The target is the pyrroloquinoline quinone biosynthesis peptide chaperone PqqD from Myxococcota.

Target sequence: MTGHARPKLAKKVRLRFDAREGKWMVLAPERGLFLNGSAKEIVDLCDGTRTEDELVRALAEAHGAPHDVVAKDVAGVLSELRARVLLEPGT

Starting minibinder: EEEFDEFEEEFEPEDRALVRALRRILRRNGLIVRFRPGANGLLIFEPLRGDPEFFFELMENNPEVRRAVRRAQ

In silico complex, binder last:
């Protein structure tokens, strides 16, 4: 658990397509990914104001979901974003 | 170039149609892009060949891309 990192999408990253169309795209100049609805919700909270644990708590409470299930989902999405350099460095 | 279309069976059924449509659009525009399934149902893509600025503009603004994404749901 990264108690001090506060995930933040990189400045060059764009979110394209809206909820009416059912899919969201995280797009950077040389890479990207399509999001499902739950992943989009996680990405929306990656604004640099929340630690990973704070993200998990907020989402688990909002959905009435088991904390450990949400923690796994959050960790997976953040891992993919980091592997593709879609978060600000050090976040 | 068609060698970069491996691992299609690893995609979720709804993603297979999207990947197929996007590959067609991208190839017509001179771009080779790798698609891979990611954790949590993410669908990852990165260009392997072609102009990255054109790739970015096409993915962001091209109406065929937008229609393909809409049809895939």
């Amino acid at each position: 658990m990264t108690g001090h990192a506060r995930p933040k999408l990189a400045k060059k990253v764009r979110l394209r397509f809206d909820a009416r169309e059912g899919k969201w795209m995280v797009l950077a100049p040389e890479r990207g990914l399509f999001l499902n609805g739950s992943a989009k919700e996680i990405v929306d909270l990656c604004d640099g104001t929340r630690t990973e644990d704070e993200l998990v708590r907020a989402l688990a409470e909002a959905h009435g979901a088991p904390h450990d299930v949400v923690a796994k989902d959050v960790a997976g999405v953040l891992s993919e974003l980091r592997a593709r350099v879609l978060l600000e460095p050090g976040t | 170039e068609e060698e970069f279309d491996e691992f299609e069976e690893e995609f979720e059924p709804e993603d297979r149609a999207l990947v197929r449509a996007l590959r067609r659009i991208l190839r017509r525009n001179g771009l080779i892009v790798r698609f891979r399934p990611g954790a949590n149902g993410l669908l990852i893509f990165e260009p392997l060949r072609g102009d990255p600025e054109f790739f970015f503009e096409l993915m962001e603004n091209n109406p065929e891309v937008r229609r393909a994404v809409r049809r895939a749901q």

All structures and effects below are a model's predictions, plausible but untested by experiment.

## Design 1

Problem: In the starting binder, L18 rests against target K23 and F34, while N40 hydrogen-bonds to target N36 and D73. What follows from L to I at position 18 and N to M at position 40?

Solution: The design is expected to be a much weaker binder, with no reliable bound structure. Methionine cannot reproduce asparagine's side-chain hydrogen bonds, though either substitution could be responsible.

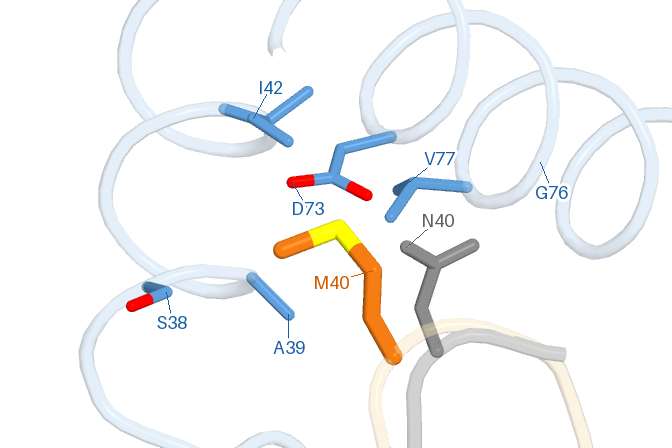
N to M at position 40 near target D73 and V77, with the old side chain gray, the new one orange and target residues blue. Throughout, dashed lines are the polar contacts of just the one model drawn; a bond that most other predictions lack is treated as absent in the text.

## Design 2

Problem: Binder L58, in the second helix, makes no lasting target contact. What does L to M at position 58 do?

Solution: Affinity is expected to stay about the same. Methionine also misses the target, and the starting binder remains the current lead.

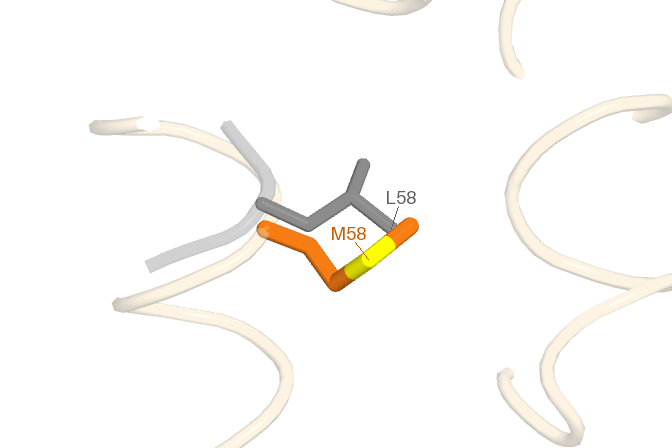
L to M at position 58, with no target residue close enough to show.

## Design 3

Problem: Consider E to D at positions 1 and 2, F to L at position 11 and R to M at position 36. None of these binder residues steadily touches the target. How does affinity respond?

Solution: The substitutions are expected to enhance affinity, and this becomes the current lead. The new residues also stay off the target, and binder M59 loses contact with target M25, so the contacts do not explain the gain.

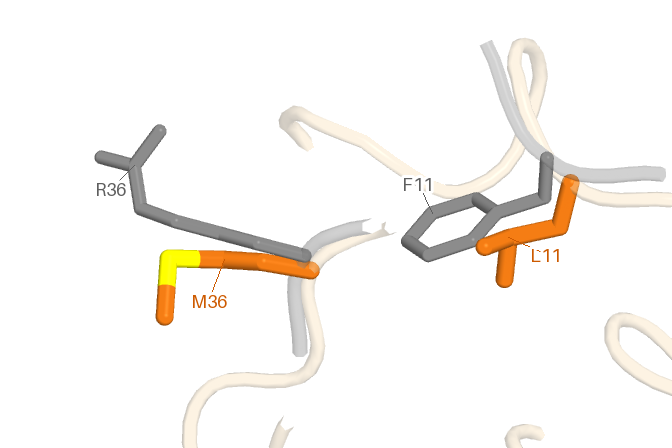
R to M at position 36 and F to L at position 11, with no target residue nearby.

## Design 4

Problem: Binder D15 forms a salt bridge with target K23, and binder L42 lies against target L33, L35 and E80. What about D to Q at position 15 with L to F at position 42?

Solution: A much weaker binder than the current lead is expected, and the model cannot place it confidently. Glutamine gives up the charge pairing, and phenylalanine may be too bulky.

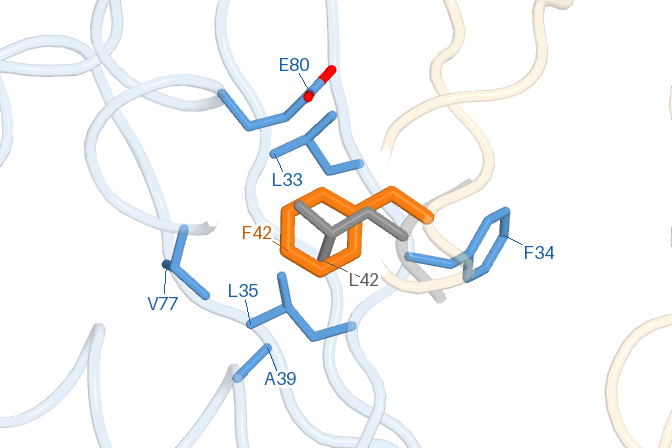
L to F at position 42, among target L33, L35 and E80.

## Design 5

Problem: Binder P52 grazes target P29, and F56 covers target R14 and L27 to P29. Binder V69 meets target K23 and F34, and Q73 meets target G22. What happens with P to W at position 52, F to W at position 56, V to F at position 69 and Q to Y at position 73?

Solution: This set is expected to reduce affinity sharply. No dependable complex emerges, perhaps because the larger rings together crowd the interface.

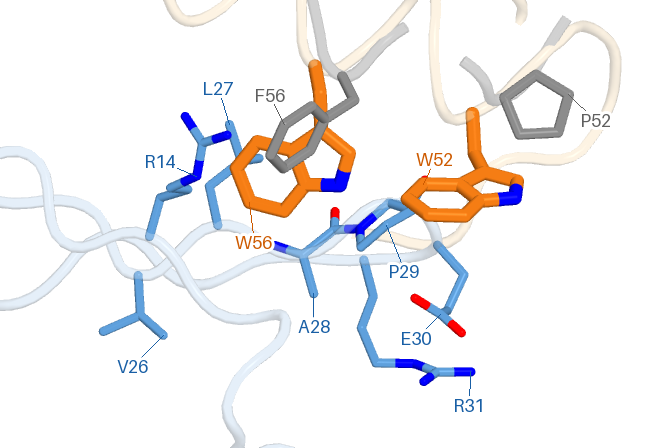
F to W at position 56 and P to W at position 52, overlaid on the earlier pose near target R14, L27 and P29.

## Design 6

Problem: Binder P47 touches target E30, E60 pairs with target R14 and R16, R67 has no steady partner, and V69 contacts target K23 and F34. How do P to D at position 47, E to R at position 60, R to P at position 67 and V to F at position 69 fare?

Solution: The design is expected to be a weaker binder, and its pose shifts. Binder D47 gains a backbone hydrogen bond to target E30, but R60 loses the salt bridges and F69 leaves target F34. Putting a positive charge near the target's arginines plausibly contributes.

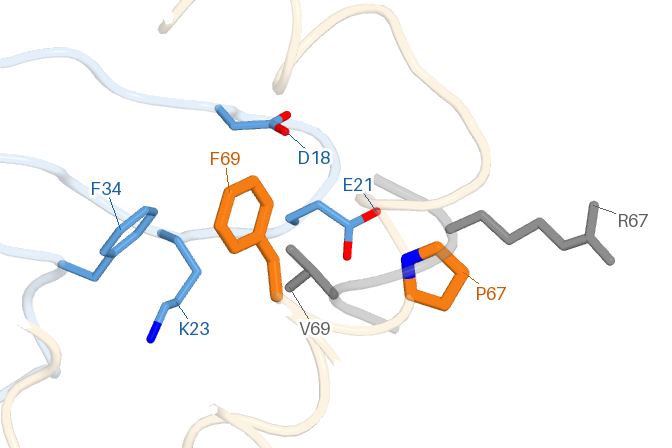
V to F at position 69 and R to P at position 67 near target E21, K23 and F34, with the old binder overlaid on the new pose.

## Design 7

Problem: Binder F45 pairs its backbone with target G32 and nestles among target M25, L27, L33 and F34. What is the effect of F to G at position 45?

Solution: This substitution alone is expected to reduce affinity greatly, leaving no credible bound arrangement. Removing the ring probably uncovers a hydrophobic patch, and glycine may also loosen the strand.

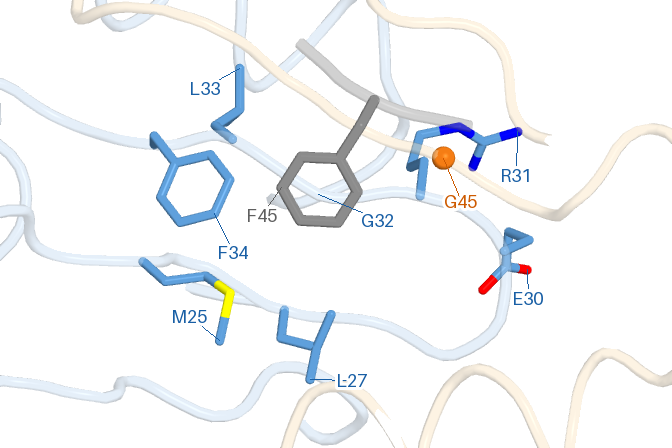
F to G at position 45, overlaid on the earlier pose near target M25, L27 and F34.

## Design 8

Problem: Binder I44 leans on target L33 and R84, and binder M59 on target L27 and F34. What comes of I to F at position 44 and M to F at position 59?

Solution: Expect a far weaker binder, whose placement is uncertain. Rigid rings may fit poorly where aliphatic chains sat, at either site or both.

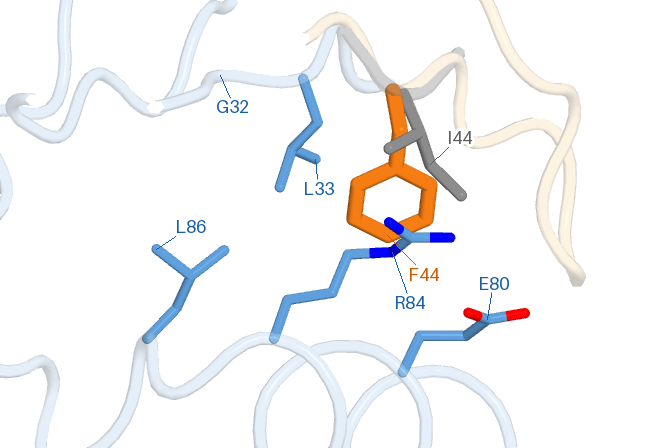
I to F at position 44, beside target L33 and R84.

## Design 9

Problem: Binder N40 hydrogen-bonds to target N36 and D73, and binder L42 contacts target L33, L35 and E80. What about N to G at position 40 with L to Y at position 42?

Solution: The pair is expected to reduce affinity severely, and no convincing complex forms. Glycine has no side chain to offer target D73, and tyrosine may overfill leucine's space.

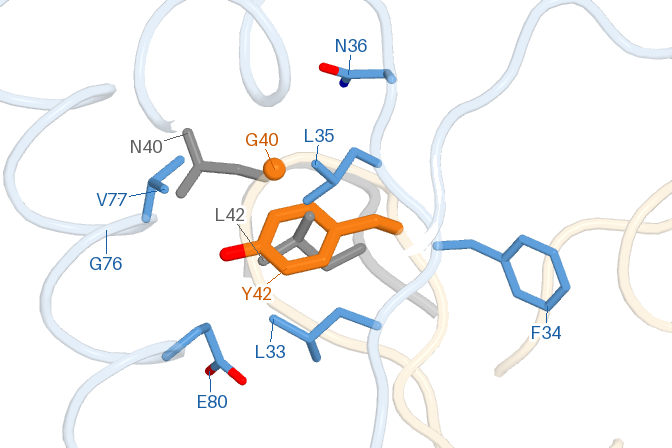
L to Y at position 42 and N to G at position 40, near target L35, N36 and E80.

## Design 10

Problem: Binder L42 and F45 both touch the target strand around L33. How does the binder respond to L to Y at position 42 and F to S at position 45?

Solution: It is expected to be a much weaker binder, lacking a trustworthy pose. Serine, like glycine, removes the ring, which could suffice without any help from tyrosine.

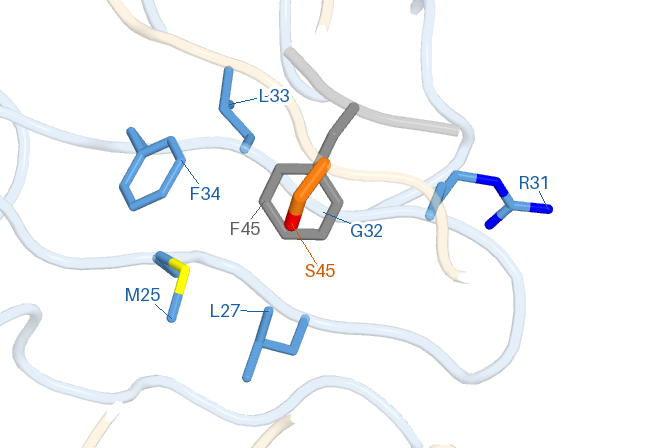
F to S at position 45, near target M25, L27 and F34.

## Design 11

Problem: Binder E46 lies along target R31. What does E to D at position 46 do?

Solution: A large reduction in affinity is expected, with the bound structure unresolved. The charge is unchanged, so aspartate's shorter reach or lower preference for strands may be the cause.

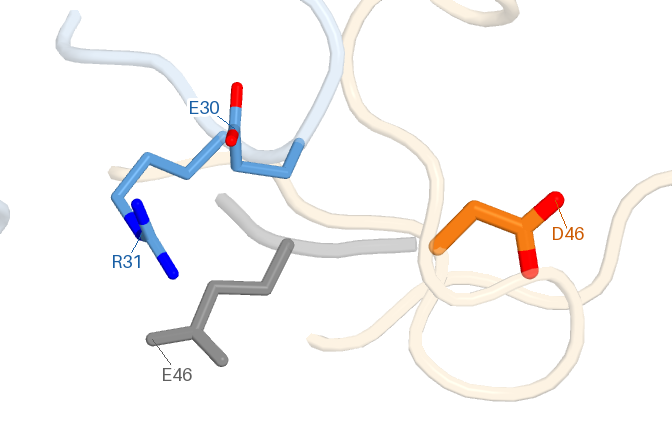
E to D at position 46, overlaid on the earlier pose beside target E30 and R31.

## Design 12

Problem: Binder L18, L43 and F45 surround target F34, while binder F56 covers target L27 to P29. What follows from L to Y at position 18, L to F at position 43, F to S at position 45 and F to Y at position 56?

Solution: The result is expected to be a far weaker binder, and it docks unreliably. Losing the ring at position 45 could explain this, leaving the other effects unknown.

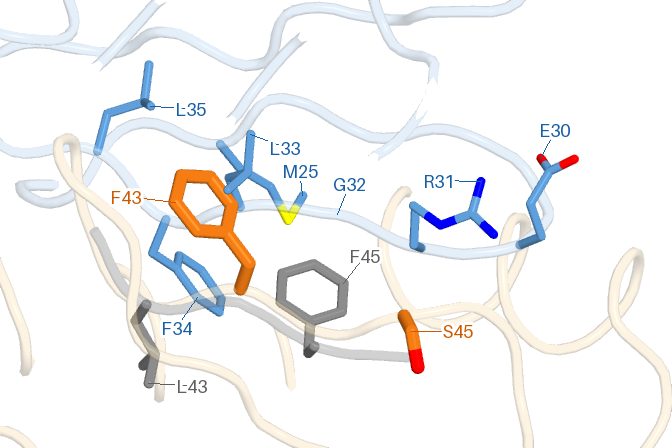
L to F at position 43 and F to S at position 45, overlaid on the earlier pose near target G32, L33 and F34.

## Design 13

Problem: Binder F4 sits in a loop with no lasting target contact. What does F to G at position 4 do?

Solution: It is expected to enhance affinity, and the design becomes the current lead. Glycine makes no steady contact either, so the interface offers no explanation.

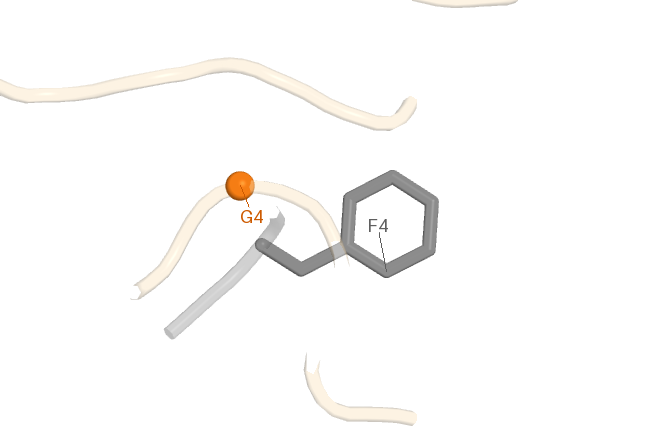
F to G at position 4, with no target residue in range.

## Design 14

Problem: Binder P47 touches target E30, and binder N62 has no steady partner. What happens with P to L at position 47 and N to S at position 62?

Solution: This design is expected to be a stronger binder and takes over as the current lead. L47 keeps the contact with target E30 and adds a backbone hydrogen bond, while binder F45, P52 and F55 gain contacts along target P29 to R31. Leucine supplies the backbone NH that proline lacks, probably extending the strand pairing, though S62 may contribute from outside the interface.

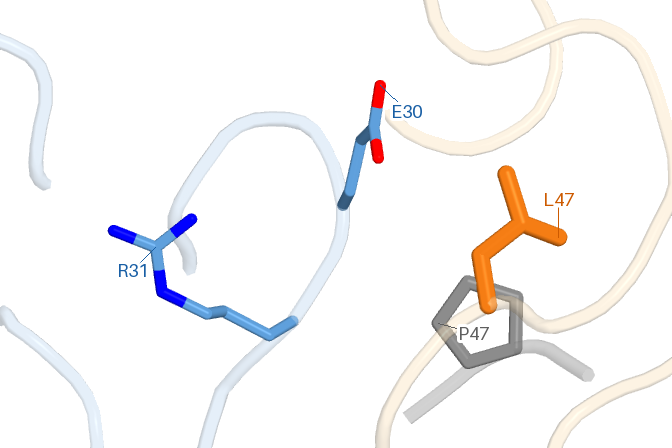
P to L at position 47, beside target E30 and R31.

## Design 15

Problem: Binder D15 pairs with target K23, and binder G38 skims target E80. How do D to F at position 15 and G to A at position 38 fare?

Solution: They are expected to reduce affinity. F15 hardly reaches target K23. Binder A38 meets target E80, but neighboring A39 loses its hydrogen bond to that residue. The lost polar interactions probably outweigh the added packing.

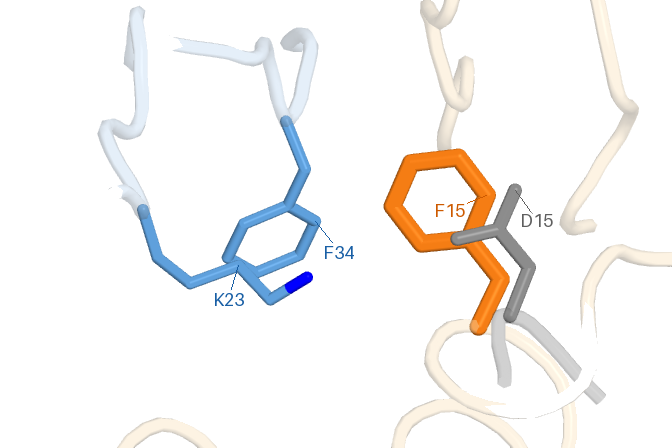
D to F at position 15, near target K23 and F34.

## Design 16

Problem: Binder L22 presses against target F34. What is the effect of L to T at position 22?

Solution: A much weaker binder is expected. Threonine only brushes target F34. Being shorter, more polar and less suited to a helix, it likely covers that ring poorly.

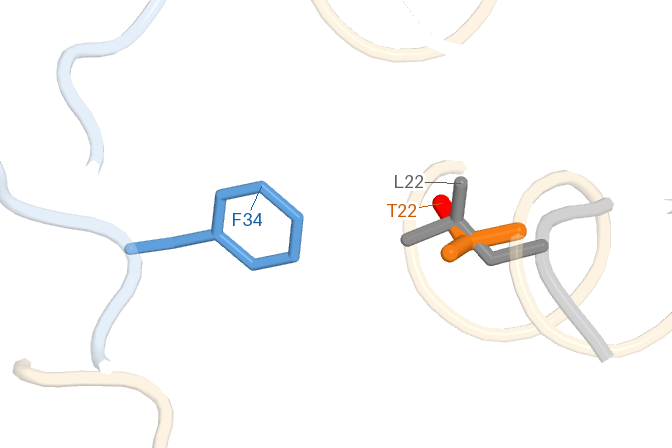
L to T at position 22, beside target F34.

## Design 17

Problem: Binder M36 grazes target R84, and binder L47 touches and hydrogen-bonds to target E30. What about M to I at position 36 and L to I at position 47?

Solution: The pair is expected to reduce affinity greatly. Both positions keep their contacts, yet binder D15 and L18 lose their hold on target K23, and L18 also leaves target F34. The local contacts do not explain this shift.

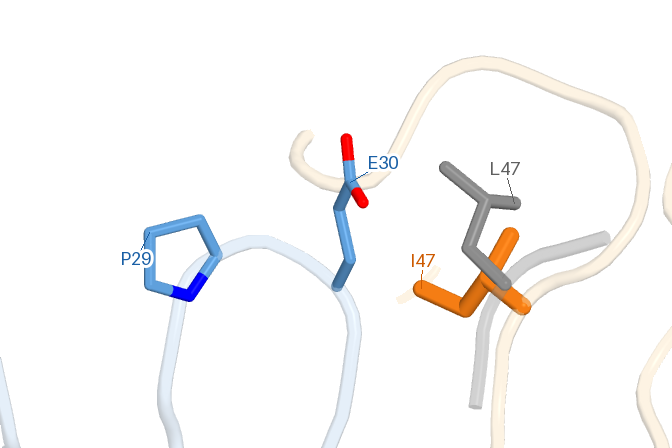
L to I at position 47, near target P29 and E30.

## Design 18

Problem: Binder L18 contacts target K23 and F34, and binder I44 contacts target L33 and R84. What comes of L to Y at position 18 and I to L at position 44?

Solution: The design is expected to be a far weaker binder. Y18 trades target K23 for E21, and L44 additionally reaches target E80. Binder V69 leaves target F34, and binder R70 approaches the like-charged target R20, suggesting an unfavorable displacement of the third helix.

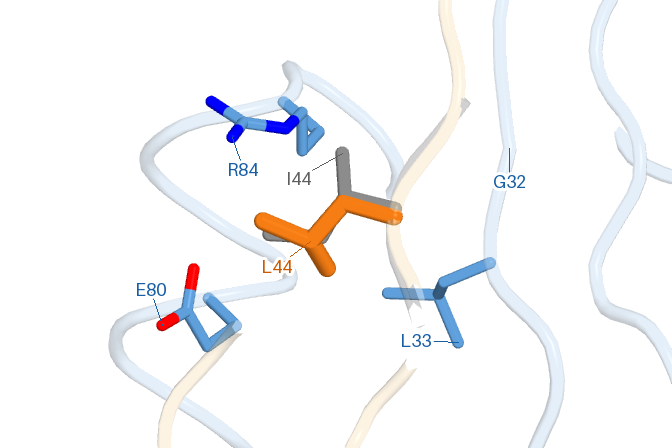
I to L at position 44, among target L33, E80 and R84.

## Design 19

Problem: Binder D15 pairs with target K23, and E60 with target R14 and R16. Binder E46 skims target R31, and R66 skims target D18. What follows from D to Y at position 15, E to R at position 46, E to W at position 60 and R to E at position 66?

Solution: A steep reduction in affinity is expected. Binder W60 spreads across target R14 to R16, M25 and L27, and E66 pairs with target R16. However, the salt bridges from positions 15 and 60 vanish, and R46 sits against target R31, a like charge. Poorer charge matching probably outweighs the new packing.

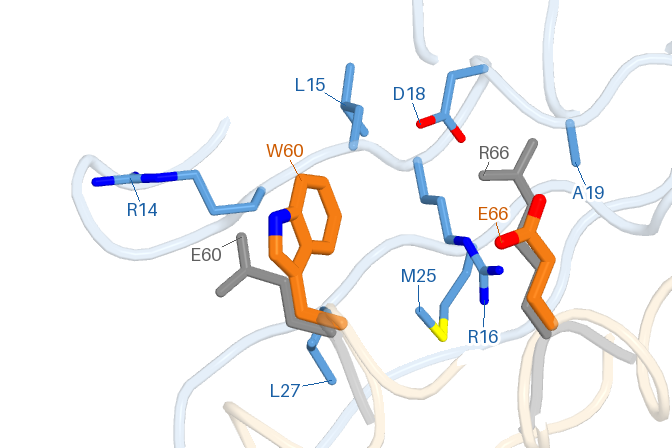
E to W at position 60 and R to E at position 66, near target R14, R16 and L27.

## What the predictions favor

Design 14 is the best overall and is expected to be a much stronger binder than the starting sequence, with a confidently modelled interface. It carries the substitutions from designs 3, 13 and 14.

Its sequence: DDEGDEFEEELEPEDRALVRALRRILRRNGLIVRFMPGANGLLIFELLRGDPEFFFELMENSPEVRRAVRRAQ

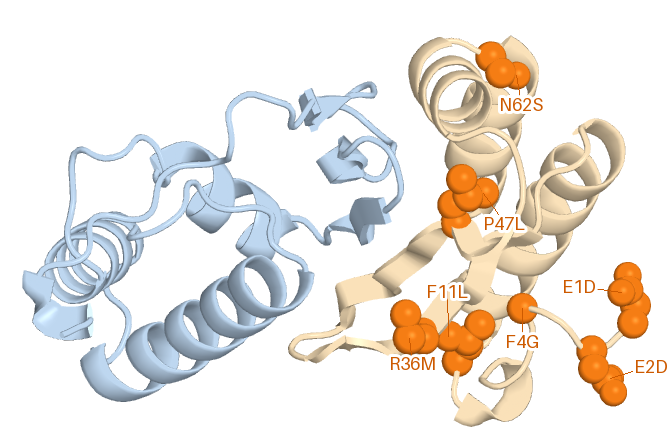
The final complex, with the target pale blue, the binder pale orange and side chains that differ from the start as orange spheres.

The predictions favor a binder strand that pairs with target E30, G32 and F34 through binder positions 47, 45 and 43. Position 45 wants its phenylalanine, and position 46 prefers glutamate to aspartate. Leucine suits position 47, apparently for more than its backbone bond, since aspartate and isoleucine also make that bond in designs expected to be weaker.

Target F34 appears to want aliphatic cover from binder L18, L22, L43, M59 and V69, with the best evidence for L22. Binder L42, I44 and F56 cover neighboring surfaces. Around this core, the model favors acidic binder residues at position 15, facing target K23, and position 60, facing target R14 and R16, along with hydrogen bonding from binder N40 to target D73.

The predictions argue against shrinking F45 or L22. More tentatively, because those substitutions come in combinations, they disfavor giving up the salt bridges or placing aromatic rings at binder positions 18, 42, 44, 59 and 69.